The binder covers a mostly helical surface of a MarR family DNA-binding transcriptional regulator from Brevibacillus. One helix offers a run of glutamates followed by a nonpolar patch, with loops lying alongside.

The target sequence is: MKLDDAVGFLINNTGRSMTRFLTSAFSHMDVTTEQWSVLKGLEEEDRLTIKELSKRVGKDQANVTRISDLLERKGYLVRQPNPEDKRSSLVCLTEAGREITEQLIPIDEHVHEVALRGISKEEIAFLKQLLSKIRENVNAE

The starting binder, an antibody Fv, is: VH: QVQLQESGPGLVKPSETLSLTCTVSGFSINSYQWHWVRQAPGKGLEWLGVIFPGGSTTYNTPFTSRLTISVDTSKNQFSLKLSSVTAADTAVYYCARPGTSDKAHWGQGTLVTVSS VL: EIVLTQSPDFQSVTPKEKVTITCRASQSIGKVLHWYQQKPDQSPKLLIKHASESMSGIPSRFSGSGSGTDFTLTINSLEAEDAATYYCQQQLQNAMTFGQGTKLEIK

Computed backbone of the complex, before any changes:
Amino acid sequence: MKLDDAVGFLINNTGRSMTRFLTSAFSHMDVTTEQWSVLKGLEEEDRLTIKELSKRVGKDQANVTRISDLLERKGYLVRQPNPEDKRSSLVCLTEAGREITEQLIPIDEHVHEVALRGISKEEIAFLKQLLSKIRENVNAE
Amino acid sequence: QVQLQESGPGLVKPSETLSLTCTVSGFSINSYQWHWVRQAPGKGLEWLGVIFPGGSTTYNTPFTSRLTISVDTSKNQFSLKLSSVTAADTAVYYCARPGTSDKAHWGQGTLVTVSS
Amino acid sequence: EIVLTQSPDFQSVTPKEKVTITCRASQSIGKVLHWYQQKPDQSPKLLIKHASESMSGIPSRFSGSGSGTDFTLTINSLEAEDAATYYCQQQLQNAMTFGQGTKLEIK
Repeated sequence: MKLDDAVGFLINNTGRSMTRFLTSAFSHMDVTTEQWSVLKGLEEEDRLTIKELSKRVGKDQANVTRISDLLERKGYLVRQPNPEDKRSSLVCLTEAGREITEQLIPIDEHVHEVALRGISKEEIAFLKQLLSKIRENVNAE
Repeated sequence: QVQLQESGPGLVKPSETLSLTCTVSGFSINSYQWHWVRQAPGKGLEWLGVIFPGGSTTYNTPFTSRLTISVDTSKNQFSLKLSSVTAADTAVYYCARPGTSDKAHWGQGTLVTVSS
Repeated sequence: EIVLTQSPDFQSVTPKEKVTITCRASQSIGKVLHWYQQKPDQSPKLLIKHASESMSGIPSRFSGSGSGTDFTLTINSLEAEDAATYYCQQQLQNAMTFGQGTKLEIK
């Protein structure tokens, strides 16, 4: 099987190209693409446990904890006591975290628009469905 | 509420270093982006650079070799140093928290003249 | 490097007229474009963010439109207090890049 025929190789290469493009678009900001995913997850629903945030952003808890520690040192988020479970804390955006996220949203949207140029709405919907199915198949293992 | 105030010498000799400080009131310096922007007499606005929470900086390309922006957290201040100045660096210098929130703030500006 | 070119550089206008200021980017910047107002002897003030989103407290006569490379600031029914210099500003590269400015004066 040639590399150009391997779906897994194509997915990984596309993902790397997307990440490089987004990284370049963020080059004047102090946020990585991984940190961006955590900020965006909290912007959509704030005050989450690490477990809930991990599920939302599709990253394991150790990774989300590491990213959250970095963002907390930068002043973009804080941890607060969880009134419903003393063994956990809630991850919350600060005002600075909301401001940097607000600045990054339109940049991310621009990157998305460029990447999807010339692809119809129907093709995008089908692509999302196929990618979701592939993820389900591999995560069942 | 929030106030930004520029301070520093109004006159700087050519080839020397222009040094300005912005004192921030009403917020912790550690939690926001802080910018320097200048405006030569009769000219437009020119962005110089930004310092982010955590201390990383981004400078406008023409200034990368001459510009340093830094933070003094104990004084709640951030600073501009522009080396090797010429008459072309004569301008009103603004410190700012420009952002896209309703709470964007700019200092009043301070004129710095580069002259012998 | 992204260059923002405004038009016109200067305009003398009658109160209550509609004023249109344009900003053209040298390459597509999506909607990462903001509009500032600067009155004489004052610091700049953000009017419009993300091409078309008005800041809180900005009079409804100010509106922004556009995406990609071509952007417009419109002032419907100009007031005397709107005499100022207007700047477009992009945030896709170099955090903040300003256009050269458009000065509006009242006849």

Binder residues carry H: for the heavy chain or L: for the light chain and are numbered sequentially along each, while target residues have no prefix. At the start, the heavy chain faces the acidic E95, E99 and E102 and the loop from H28 to D30, while the light chain covers P106, I107 and H110. All structures and binding effects here are computed predictions, not laboratory measurements.

How does binding shift, if at all, with T to H at position H:100, S to V at position H:101 and N to L at position L:94?

It is predicted to shift upward from the starting design, making this mutant the current lead. H:H100 keeps threonine's hydrogen bond to E102, rests against E99 and bonds to it through its own backbone. H:V101 gives up serine's hold on E99, while L:L94 settles against H28 and M29, where asparagine only grazed H28. Fuller packing may explain the gain, but no single swap can take the credit.

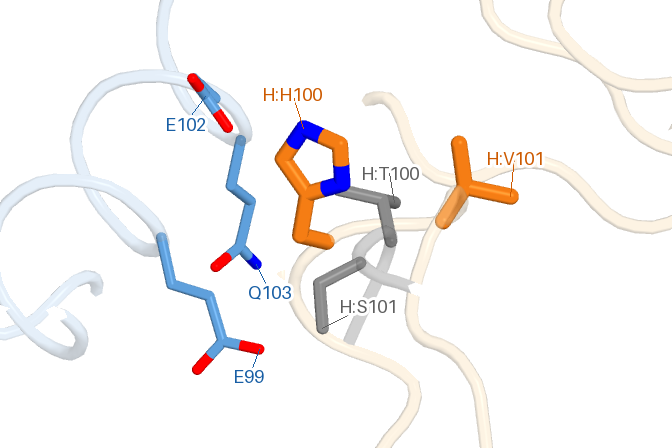
T to H at position H:100 and S to V at position H:101, with old side chains gray, new ones orange, and target residues E99, E102 and Q103 blue. These views use one predicted model apiece and draw its polar contacts as dashes; the text goes by what most predictions agree on, which may be fewer bonds.

Is Y to N at position H:32 likely to make the binder stickier toward the target?

No, predicted binding is about unchanged, and tyrosine stays. H:Y32 hydrogen-bonds to E95 and lies against E95 and E99. The smaller asparagine trades these contacts for a hydrogen bond to E99, apparently an even exchange.

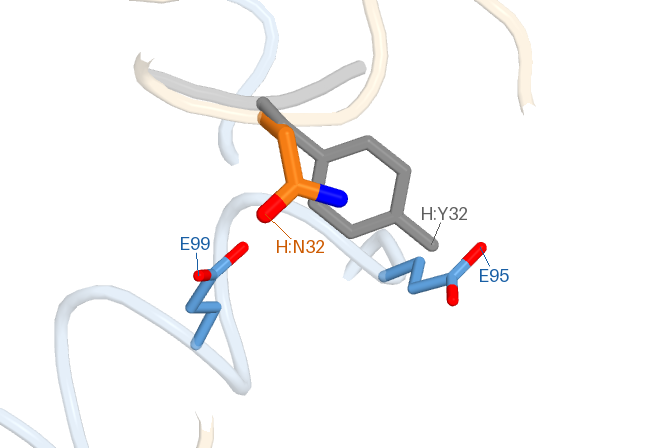
Y to N at position H:32, beside target residues E95 and E99.

Is binding enhanced by F to L at position H:52?

No, it is predicted to be greatly diminished, and the swap is dropped. H:F52 lies against M29 and D30, whereas the leucine mutant cannot be placed reliably on the target. The broad, flat ring may supply a fit that a branched side chain cannot.

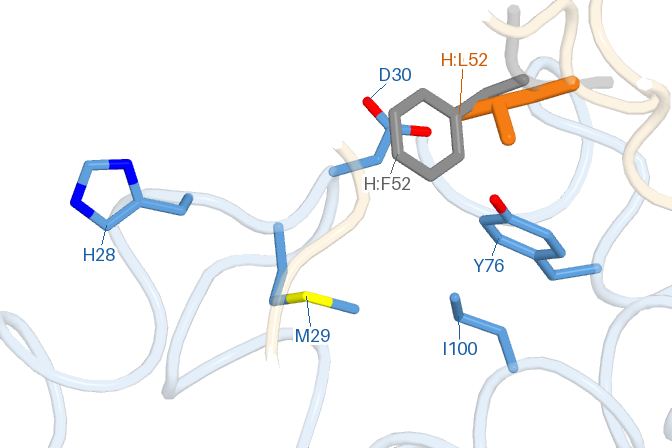
F to L at position H:52, with target residues H28, M29, D30, Y76 and I100.

Which binds more strongly, the current lead or a mutant with H to T at position H:100, Q to E at position L:93 and L to N at position L:94?

The current lead is predicted to bind more strongly and is kept. Back as threonine, H:100 touches E102 but loses its hydrogen bonds and its contact with E99. L:N94 gives up leucine's packing on H28 and M29, and L:93 only skims the target in either form. This suggests that at least one of the reverted residues matters, though the added negative charge could also contribute.

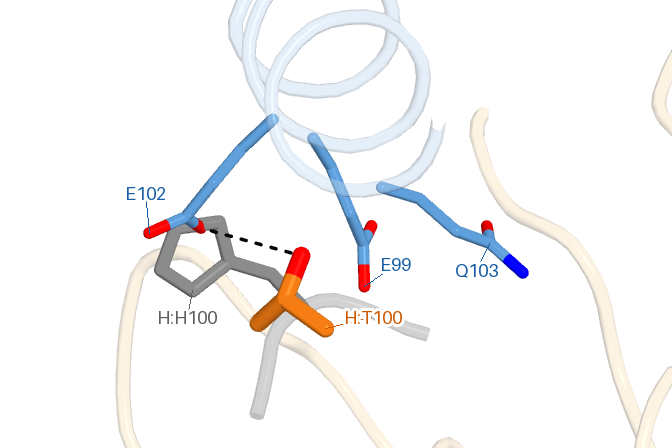
H to T at position H:100, near target residues E99, E102 and Q103.

Is the mutant with Q to E at position H:33, S to T at position H:56 and Q to S at position L:91 a poorer binder than the current lead?

Yes, it is predicted to be poorer, and it is set aside. The binder sits differently, losing the hydrogen bonds from H:Q33 to Q103 and from H:S56 to D30. H:E33 now lies against T94 and E95, bonding to the backbone of E95 but also nearing its negative charge. H:T56 meets V78, and L:91 remains marginal. Charge repulsion may play a part, but the changed pose obscures each swap's role.

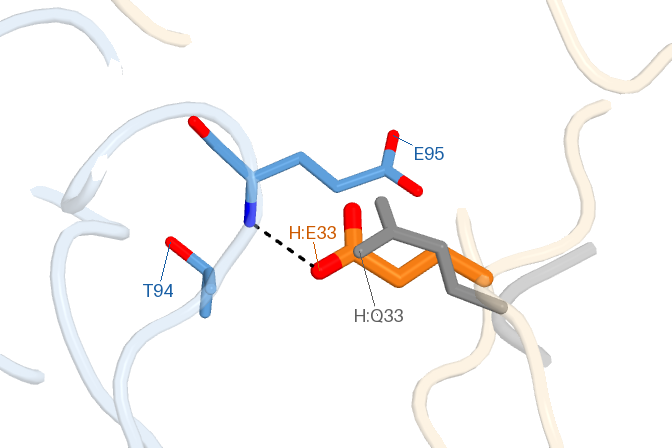
Q to E at position H:33, with target residues T94 and E95 and the old binder laid onto the new pose.

Does binding shift with Q to E at position H:33, H to T at position H:100 and Q to M at position L:91?

It shifts sharply downward in the prediction, so the current lead stands. The swaps replace the glutamine that bonds to Q103, the histidine that engages E99 and E102, and a glutamine with little contact. No dependable pose emerges to show what the replacements do. Adding an acid near an acidic helix is a plausible liability, though it is not tested alone.

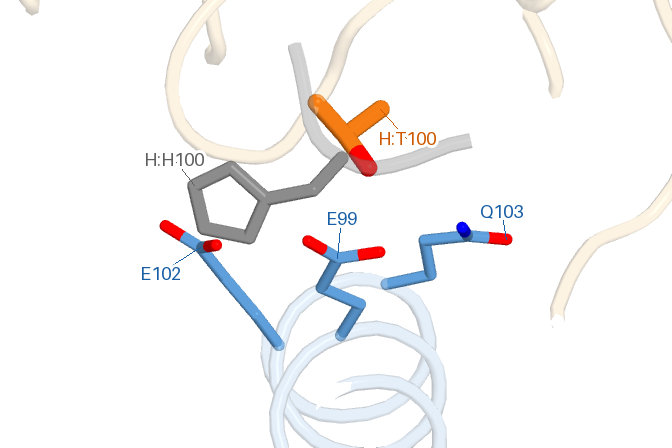
H to T at position H:100, shown with target residues E99, E102 and Q103.

Are P to R at position H:53, S to T at position L:28 and G to T at position L:30 likely to make the binder stickier?

No, it is predicted to be far less sticky, and none is kept. In the current lead, H:P53 nestles against Y76 and A96, while L:S28 and L:G30 brush H110. The mutant's placement is uncertain. A long, charged arginine may not fit where the compact proline sits, and replacing proline or glycine can also reshape a loop.

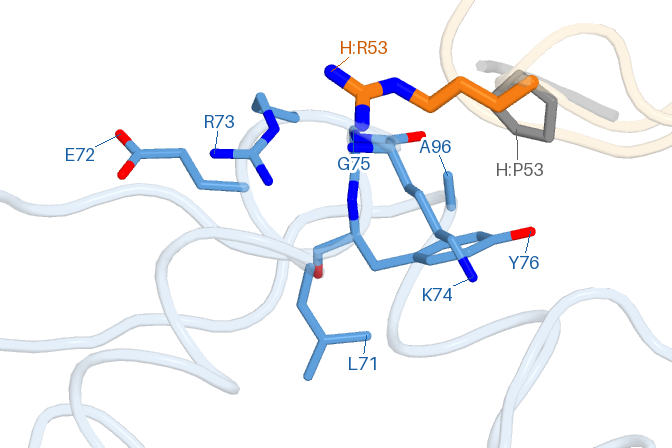
P to R at position H:53, with the mutant laid onto the earlier design's pose beside target residues L71 through Y76 and A96.

Does Y to H at position H:32 enhance binding?

Yes, predicted binding is enhanced, and this becomes the current lead. Histidine keeps a ring against E95 and E99 while moving the hydrogen bond from E95 to E99. It may succeed by combining tyrosine's packing with the bond that asparagine makes. The gain comes even though H:D102 now approaches the similarly charged E102.

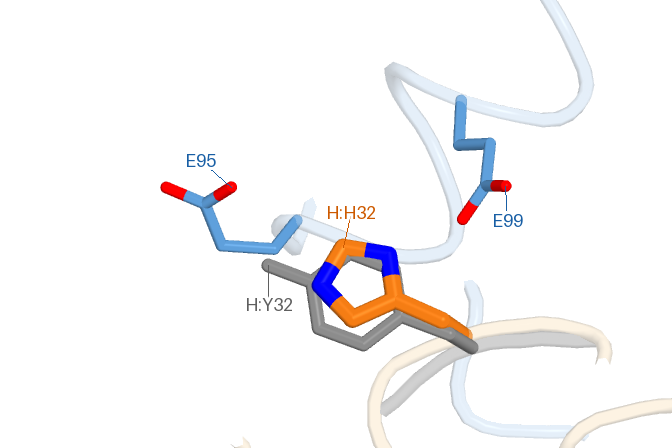
Y to H at position H:32, beside target residues E95 and E99.

Ranking F to R at position H:52 against the current lead, which binds more strongly?

The current lead does, by a wide predicted margin, so phenylalanine stays. Arginine keeps the contact with D30, adds a salt bridge to it and hydrogen-bonds to the backbone of H28. These contacts do not explain the loss. Since leucine also fares badly, the position seems to need an aromatic ring.

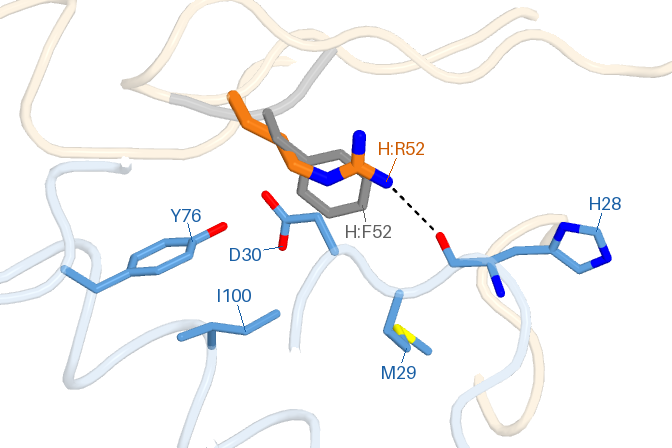
F to R at position H:52, with target residues H28, M29, D30, Y76 and I100.

Does Q to Y at position L:91 give a poorer binder than the current lead?

No, it gives a better predicted binder, which takes over as the current lead. Glutamine scarcely reaches Q103 and I107. Tyrosine presses against both and hydrogen-bonds to the backbone of Q103, while its own backbone bonds to H28. The large ring probably fills underused space. Elsewhere, H:F52 gains contact with M29 and I100, although H:H32 loses its bond to E99, and H:S31 and H:P53 let go of A96.

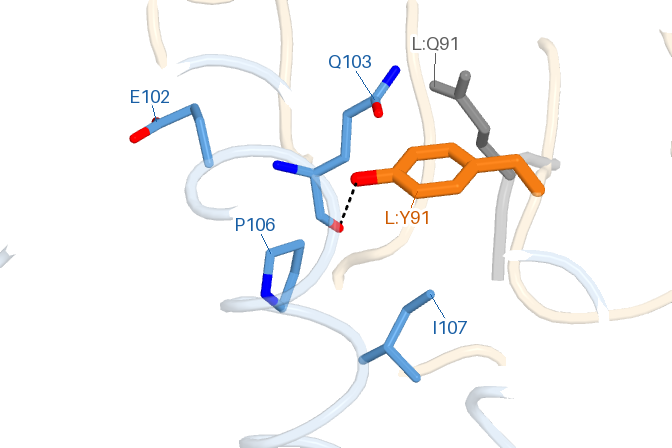
Q to Y at position L:91, with target residues E102, Q103, P106 and I107.

Which way, if any, does binding shift with G to A at position L:30?

It is predicted to shift downward, and glycine is retained. In the current lead, the backbone of L:G30 hydrogen-bonds to H110, whereas alanine simply rests against that residue. Even a methyl group may hinder the approach or backbone shape that the bond requires.

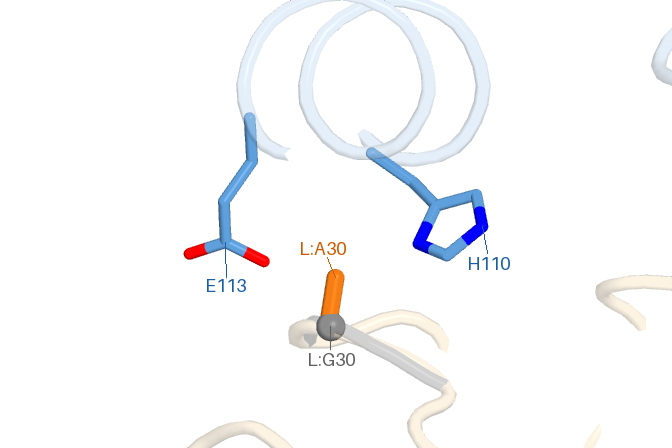
G to A at position L:30, near target residues H110 and E113.

Is Y to S at position L:91 likely to make the binder stickier?

No, it is expected to be less sticky, so tyrosine remains. Serine only grazes M29 and I107, losing tyrosine's packing and its bonds to H28 and Q103. Heavy-chain contacts with E99 also rearrange. As with glutamine, the ringless polar side chain seems to leave this space poorly filled.

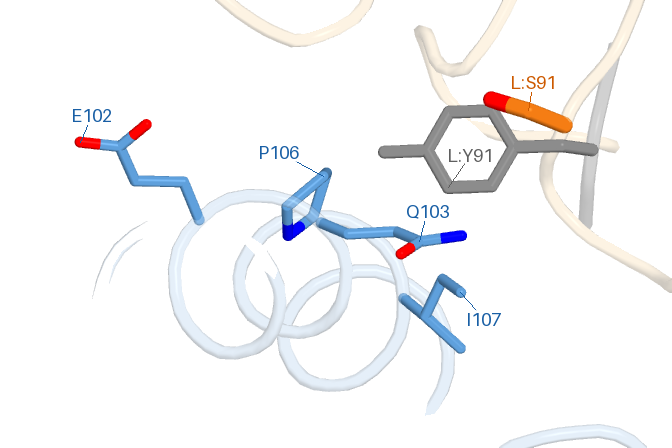
Y to S at position L:91, with target residues E102, Q103, P106 and I107.

Is binding enhanced by G to N at position H:99, H to M at position L:50 and M to K at position L:96?

No, modelled binding is greatly diminished, and the swaps are discarded. L:M50 still touches P106 but loses histidine's packing on E102 and the bond to its backbone. H:99 skims E99 before and after, and L:K96 loses methionine's faint contact with H28 and M29. Nearby, H:P98 and H:H100 loosen their hold on E99. The lost bonds, a less flexible loop or a poorly accommodated lysine could each contribute.

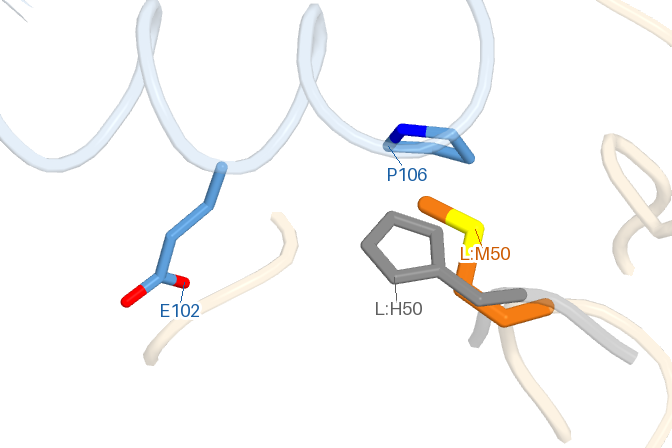
H to M at position L:50, beside target residues E102 and P106.

Between the current lead and the mutant with V to I at position L:32, which binds more strongly?

The current lead is computed to bind more strongly and stays. Both side chains sit against P106 and I107, so the local contacts do not explain the difference. The extra bulk may nudge the whole interface, since heavy-chain contacts change: H:F27 leaves E95 and H:P98 leaves E99, while H:R97 gains a salt bridge to E99.

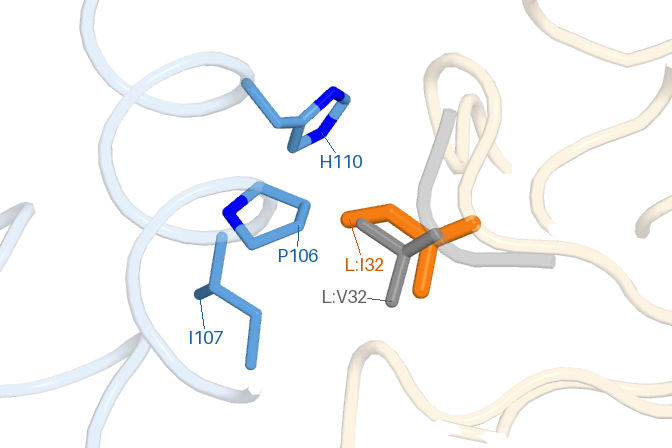
V to I at position L:32, with target residues P106, I107 and H110.

Is the mutant with D to R at position H:102 a poorer binder than the current lead?

No, it is predicted to be about equivalent, and it is not adopted. Aspartate sits near the negative charge of E95, whereas arginine lies against E95 and forms a salt bridge. The better charge match brings no clear benefit, perhaps because surrounding water weakens both the repulsion and the attraction.

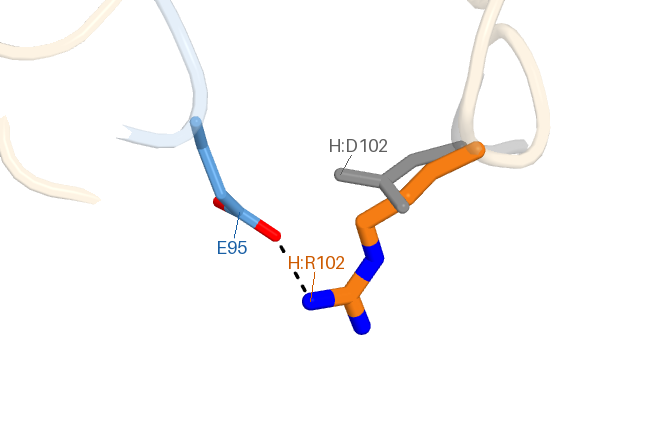
D to R at position H:102, beside target residue E95.

How does binding shift, if at all, with L to H at position L:92?

It is predicted to shift steeply downward, and leucine is kept. Histidine still meets I107 and H110, but the backbone bond from L:92 to H28 disappears, as does the packing of H:T58 on H28. A polar ring is probably a poorer partner than leucine for the nonpolar I107.

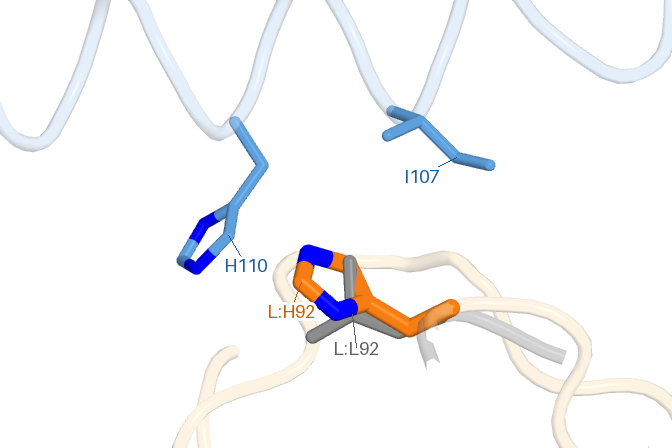
L to H at position L:92, with target residues I107 and H110.

Is Q to F at position H:33 likely to make the binder stickier?

No, predicted binding is essentially unchanged, so glutamine stays. Phenylalanine gives up the hydrogen bond to Q103 and instead lies against A96, E99 and I100, while H:R97 gains a salt bridge to E95. The new contacts seem roughly to repay what is lost.

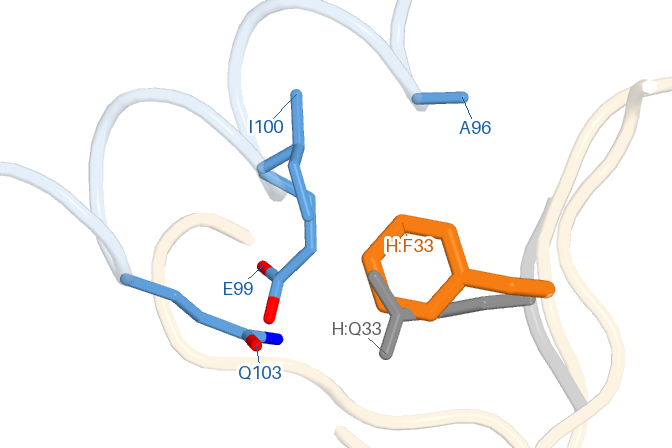
Q to F at position H:33, with target residues A96, E99, I100 and Q103.

Which design comes out best overall?

It is the one combining Y to H at position H:32, T to H at position H:100, S to V at position H:101, Q to Y at position L:91 and N to L at position L:94. It is predicted to bind far better than the start, with a confidently modelled interface.

Its sequence is: VH: QVQLQESGPGLVKPSETLSLTCTVSGFSINSHQWHWVRQAPGKGLEWLGVIFPGGSTTYNTPFTSRLTISVDTSKNQFSLKLSSVTAADTAVYYCARPGHVDKAHWGQGTLVTVSS VL: EIVLTQSPDFQSVTPKEKVTITCRASQSIGKVLHWYQQKPDQSPKLLIKHASESMSGIPSRFSGSGSGTDFTLTINSLEAEDAATYYCQQYLQLAMTFGQGTKLEIK

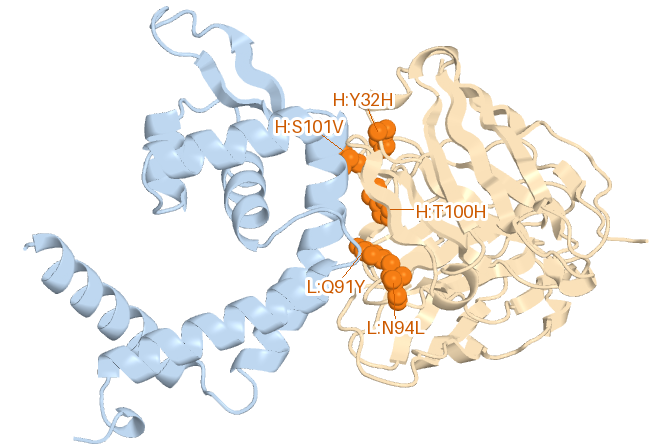
The whole final complex, with the target pale blue, the binder pale orange and the side chains that differ from the start as orange spheres.

What does this target want from a binder?

The predictions favor aromatic rings at H:52, where phenylalanine lies against M29, D30 and I100, and at L:91, where tyrosine covers Q103 and I107. Around P106, I107 and H110, they favor a close fit from valine at L:32, leucine at L:92 and glycine at L:30. Along the acidic stretch, they favor histidine at H:32, a ring that can both pack and hydrogen-bond. H:H100, H:V101 and L:H50 also line that stretch, with H:P53 on Y76 and L:L94 on H28, but support for these comes only from grouped swaps.

There is some freedom at H:33, which accepts glutamine or phenylalanine, though both mutants with glutamate there lose predicted binding. The predictions argue against removing the key rings, enlarging L:30 or L:32, or putting a polar ring at L:92. Nor do they reward a salt bridge for its own sake: arginine makes little difference at H:102 and is very costly at H:52.